Client: My target is eukaryotic translation initiation factor 5A from flowering plants. What is the site like?

Target sequence: MSDEEHHFESKADAGASKTYPQQAGTIRKNGYIVIKGRPCKVVEVSTSKTGKHGHAKCHFVGIDIFTAKKLEDIVPSSHNCDVPHVNRTDYQLIDISEDGFVSLLTENGNTKDDLRLPTDDSLLAQIKDGFAEGKDLVVSVMSAMGEEQICSLKDIGPK

Starting minibinder: LANLSSRELIRLYRFLKRELRRARRAAAENGDHSDADDEIAVIRRLMRIVLRLIAEYWMAYLRAQ

Consultant: Two binder helices face a site made mostly of strands, where the target's hydrophobic Ile94, Leu105, Phe131 and Val138 lie among acidic Asp95, Glu107 and Asp136. All structures and binding effects here are computed, not measured.

Client: What about changing the binder's serine 6 to methionine, tyrosine 13 to phenylalanine and arginine 52 to glutamate?

Consultant: In helix 1, Ser6 hydrogen-bonds to target Asp136 and Tyr13 touches Ile94; Arg52, in helix 2, has no steady partner. The variant comes out behind in the prediction. Phe13 keeps its contact, but Met6 trades the hydrogen bond for packing against target Gln92, perhaps a poor exchange.

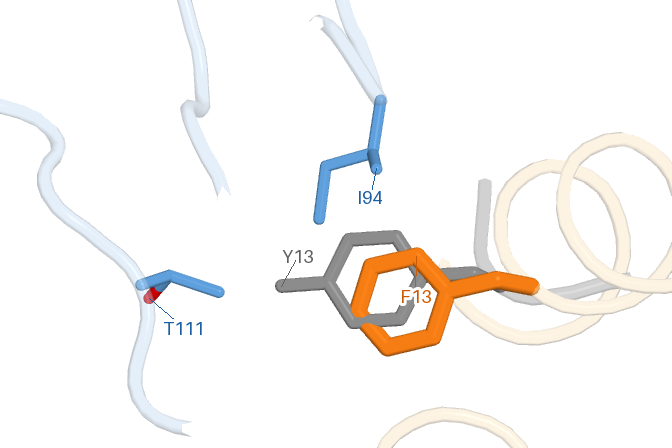
Tyrosine 13 (gray) to phenylalanine (orange), with target Ile94 and Thr111 (blue). The close-ups each come from a single predicted structure, whose polar contacts are dashed; some don't hold up in repeat predictions, and the text doesn't count them.

Client: And arginine 7 to leucine with tyrosine 13 to leucine?

Consultant: They rest against target Gly134 and Ile94, respectively. The pair is predicted to be severely damaging. No reliable binding arrangement emerges, so contacts cannot explain why.

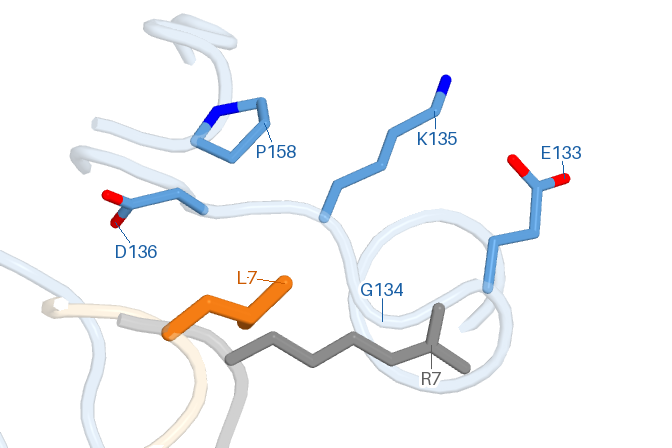
Arginine 7 to leucine, near target Gly134.

Client: Arginine 7 to tryptophan and methionine 59 to arginine?

Consultant: Arg7 touches target Gly134, while Met59 makes no lasting contact. This is expected to enhance affinity and becomes the current lead. Trp7 reaches target Phe131 too, and Arg59 hydrogen-bonds to Glu107's backbone; either could help.

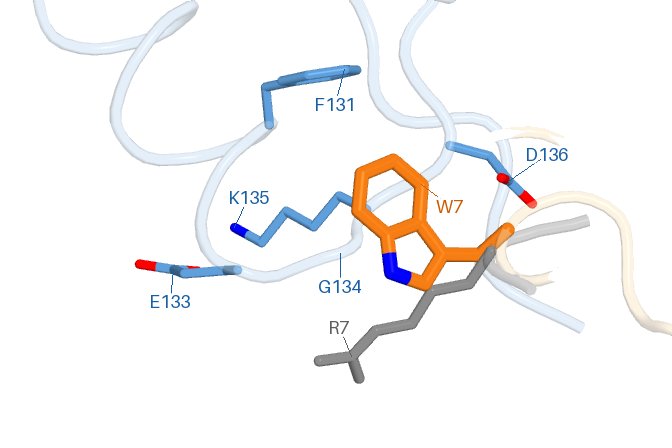
Arginine 7 to tryptophan, beside target Phe131 and Gly134.

Client: What of isoleucine 10 to alanine, lysine 17 to asparagine and leucine 51 to valine?

Consultant: Ile10 covers target Ile94 and Phe131, Lys17 bonds with Asp95 and Ser103, and Leu51 meets Leu105 and Thr111. The prediction puts this far behind. No dependable complex appears, possibly because shorter side chains sacrifice both packing and a salt bridge.

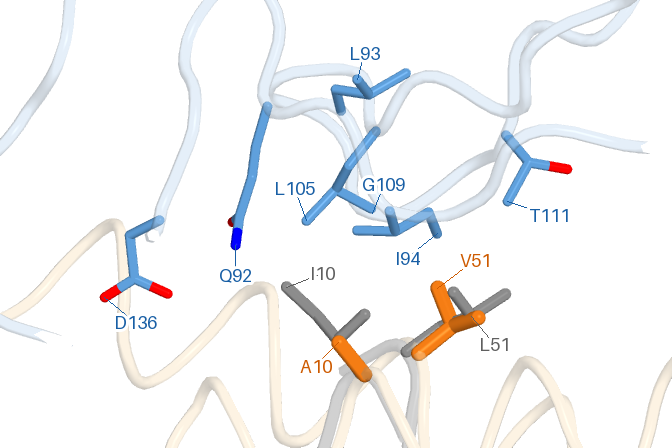
Leucine 51 to valine and isoleucine 10 to alanine, with target Leu105 and Ile94.

Client: Tryptophan 7 to tyrosine with isoleucine 10 to serine?

Consultant: Both touch target Phe131, with Trp7 also on Gly134 and Ile10 on Ile94. Expected affinity falls sharply. Tyr7 keeps only Gly134, and Ser10 loses its partners, probably being too small and polar for that hydrophobic patch.

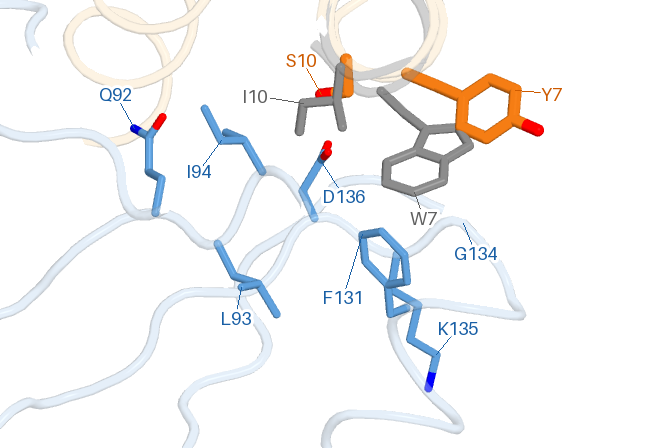
Tryptophan 7 to tyrosine and isoleucine 10 to serine, near target Ile94 and Phe131.

Client: Lysine 17 to glutamine and leucine 62 to asparagine?

Consultant: Lys17 forms a salt bridge with target Asp95, and Leu62 leans on Glu107. This is predicted to be very damaging. The binder has no convincing placement; losing lysine's charge may contribute, though neither substitution appears alone.

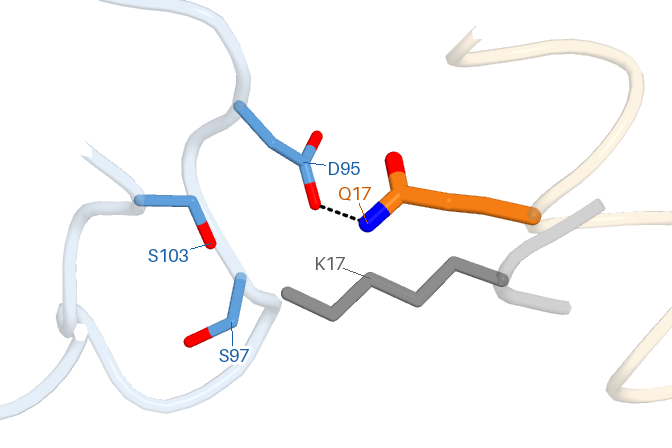
Lysine 17 to glutamine, with target Asp95 and Ser103.

Client: How about serine 6 to asparagine, tyrosine 13 to phenylalanine and tryptophan 58 to phenylalanine?

Consultant: Ser6 bonds to target Asp136, Tyr13 touches Ile94, and Trp58 spans Asp90, Glu107, Val138 and Ile156. The variant comes out far ahead in the prediction and becomes the current lead. Asn6 bonds to both target Gln92 and Asp136, Phe13 keeps Ile94, and Phe58 exchanges Ile156 for Tyr91, Gln92 and Thr106. Binder Tyr57 also gains a hydrogen bond to Asp136. The smaller ring may seat better alongside this polar network, but the credit cannot be divided.

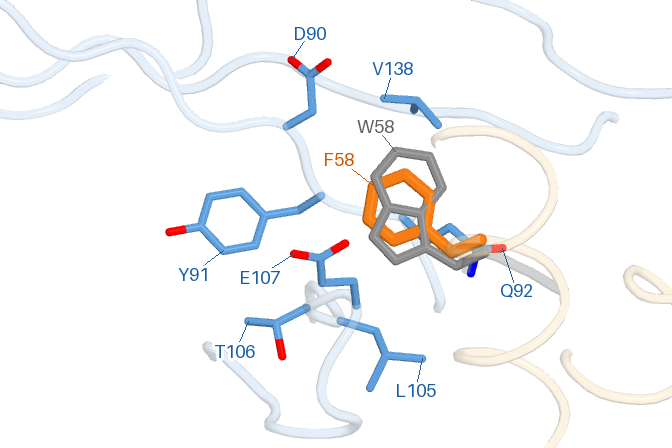
Tryptophan 58 to phenylalanine, among target Tyr91, Gln92 and Val138.

Client: Asparagine 6 to lysine with isoleucine 54 to lysine?

Consultant: Asn6 bonds to target Gln92 and Asp136; Ile54 touches Leu105 and bonds through its backbone to Gln92. Predicted affinity is about unchanged, so the lead stands. Both lysines form salt bridges with Asp136, perhaps offsetting binder Tyr57's lost contacts.

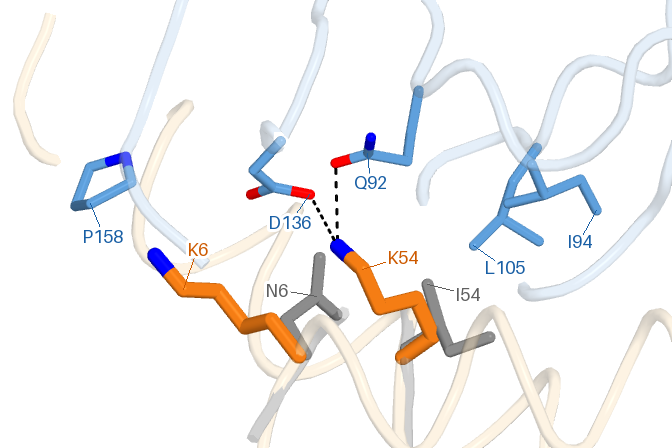
Isoleucine 54 and asparagine 6 to lysine, near target Gln92 and Asp136.

Client: Tyrosine 61 to lysine and leucine 62 to glutamate?

Consultant: They lie against target Ile156 and Glu107, respectively. This is expected to reduce affinity greatly. Lys61 pairs with target Asp136 and Glu62 bonds to Gln92, but the binder shifts and Asn6 loses its Gln92 bond. Repulsion between Glu62 and the acidic surface may contribute.

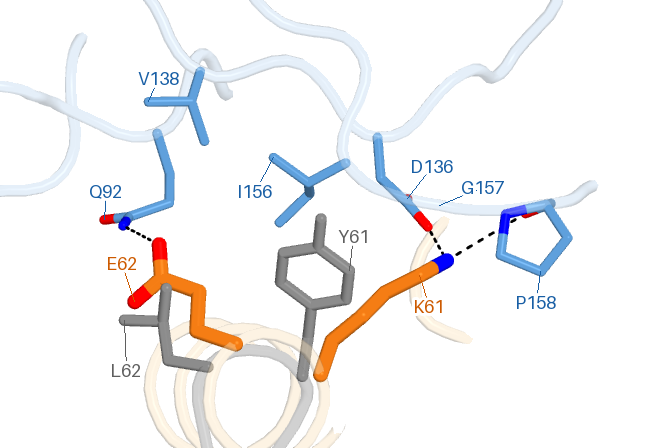
Tyrosine 61 to lysine and leucine 62 to glutamate, near target Gln92 and Asp136, with the old binder overlaid on the new pose.

Client: What about asparagine 6 to glutamine and phenylalanine 58 to tryptophan?

Consultant: Asn6 links target Gln92 and Asp136, while Phe58 sits among Tyr91, Val138 and their neighbours. This lands far behind in the prediction. Gln6 only grazes its partners, and Trp58 gains target Leu105 but loses Thr106 and Glu107. Size seems to matter at one or both positions.

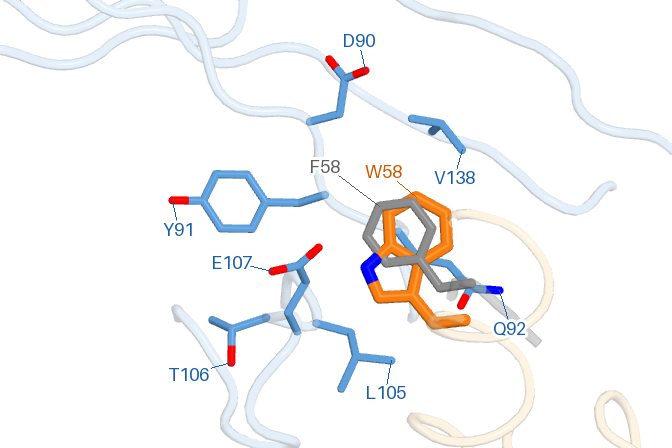
Phenylalanine 58 to tryptophan, with target Tyr91, Leu105 and Val138.

Client: Tryptophan 7 to tyrosine, leucine 51 to threonine and leucine 62 to arginine?

Consultant: Trp7 touches target Gly134, Leu51 meets Leu105 and Thr111, and Leu62 contacts Glu107. These are predicted to be tolerated, without displacing the lead. Tyr7 keeps Gly134, Thr51 keeps Leu105, and Arg62 adds a salt bridge to Glu107, so gains and losses may balance.

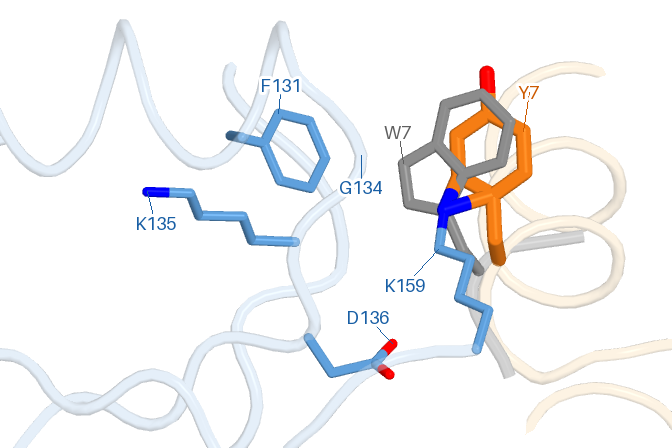
Tryptophan 7 to tyrosine, beside target Phe131 and Gly134.

Client: Isoleucine 10 to valine with isoleucine 54 to leucine?

Consultant: Ile10 covers target Ile94 and Phe131; Ile54 contacts Gln92 and Leu105. The pair is predicted to be advantageous and becomes the current lead. Val10 keeps both partners, Leu54 makes only glancing contact, and binder Arg14 gains a hydrogen bond to target Ile96's backbone. The contacts do not clearly explain the gain.

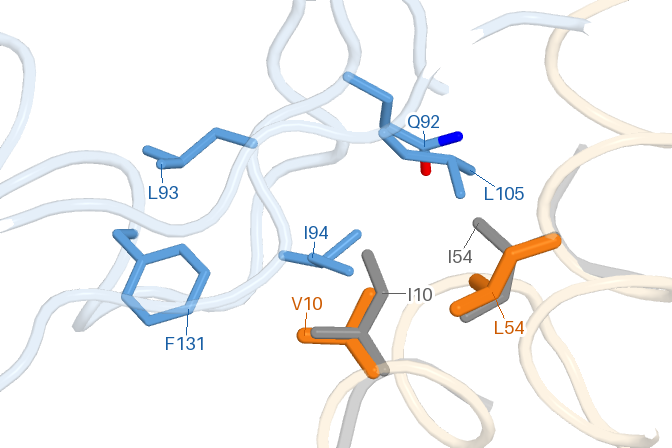
Isoleucine 10 to valine and isoleucine 54 to leucine, with target Ile94, Leu105 and Phe131.

Client: Tryptophan 7 to arginine and alanine 41 to valine?

Consultant: Trp7 rests on target Gly134; Ala41 has no steady partner. The prediction is about level, and the lead stays. Arg7 keeps Gly134 and bonds to target Glu133's backbone, apparently an adequate replacement, while Val41 remains unengaged.

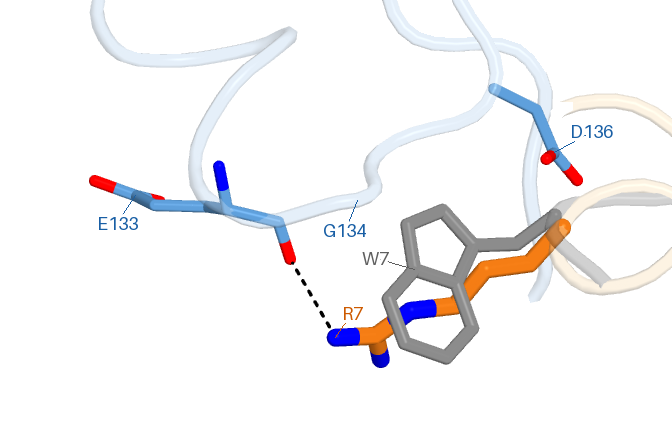
Tryptophan 7 to arginine, near target Glu133 and Gly134.

Client: And tryptophan 7 to arginine with arginine 21 to aspartate and tyrosine 57 to histidine?

Consultant: Trp7 touches target Gly134, Arg21 has no stable contact, and Tyr57 engages Asp136 and Ile156. Expected affinity hardly moves, leaving the lead in place. His57 loses those contacts, but Arg7 bonds to Gly134's backbone and binder Arg18 pairs with target Asp95, possibly compensating.

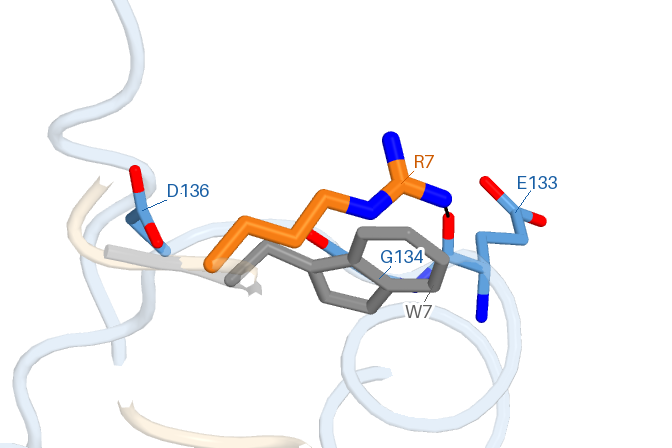
Tryptophan 7 to arginine, with target Gly134 and Asp136.

Client: Leucine 54 to tryptophan and tyrosine 61 to isoleucine?

Consultant: Leu54 brushes target Gln92, Ile94 and Leu105; Tyr61 covers Val138 and Ile156 and bonds to Lys154. A large loss of affinity is predicted. With no trustworthy arrangement to inspect, crowding at 54 and losing tyrosine's contacts are only plausible causes.

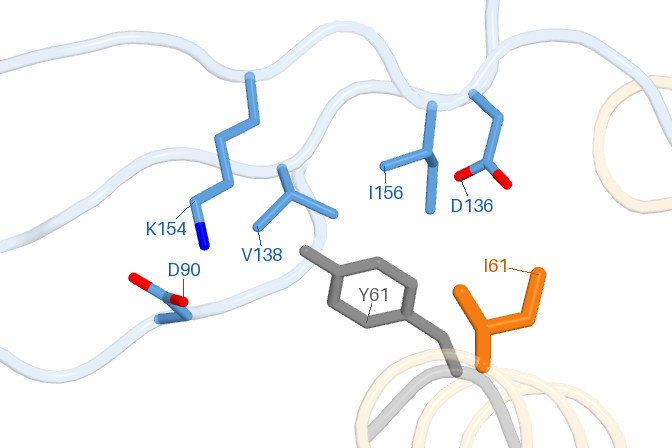
Tyrosine 61 to isoleucine, among target Val138, Lys154 and Ile156.

Client: Leucine 54 to tyrosine, alanine 55 to aspartate and leucine 62 to glutamate?

Consultant: Leu54 and Ala55 skim the surface around target Leu105, and Leu62 touches Glu107. This comes out far behind in the prediction. No credible complex emerges, perhaps because two new acids approach Glu107 or the ring crowds the interface.

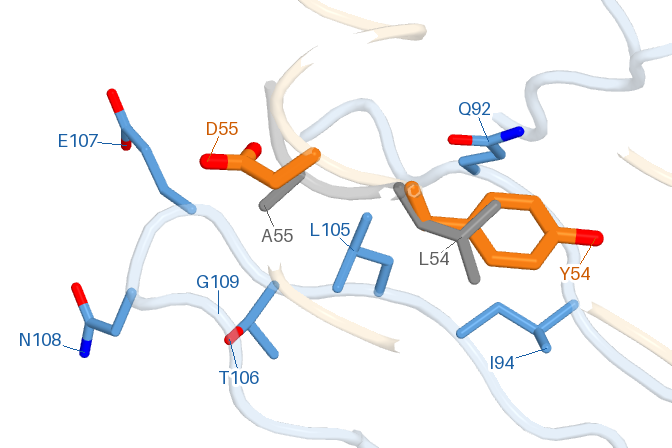
Leucine 54 to tyrosine and alanine 55 to aspartate, near target Leu105 and Glu107.

Client: Which design is best overall?

Consultant: The lead carrying Asn6, Trp7, Val10, Phe13, Leu54, Phe58 and Arg59. It is predicted to be far ahead of the start, with a confidently modelled interface.

Its sequence: LANLSNWELVRLFRFLKRELRRARRAAAENGDHSDADDEIAVIRRLMRIVLRLLAEYFRAYLRAQ

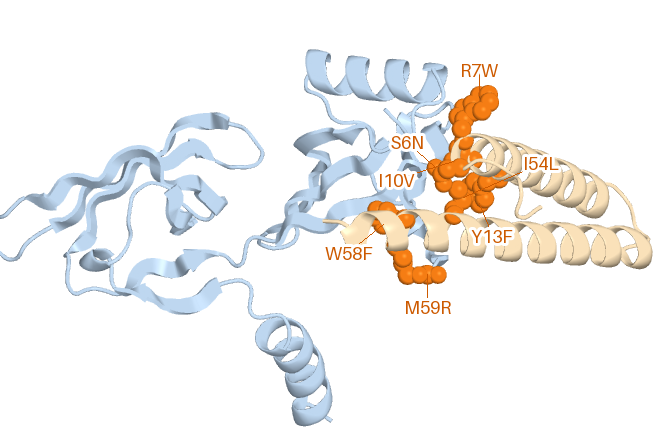
The final complex, with the target pale blue, the binder pale orange and substituted side chains as orange spheres.

Client: So what does this target want from a binder?

Consultant: Substitutions come in groups, so individual preferences are inferences. On helix 1, the predictions favor hydrophobic Val10 and aromatic Phe13 over target Ile94, positive Arg14 and Lys17 beside Asp95, and Asn6 hydrogen-bonding to Gln92 and Asp136. Position 7 accepts tryptophan, tyrosine or arginine.

On helix 2, they favor Phe58 against target Tyr91 and Val138, Tyr61 against Ile156, and Arg59 with leucine or arginine at 62 beside Glu107. They argue against alanine or serine at 10, removing the charge at 17, bulky rings at 54, and acids facing the target's Glu107 loop.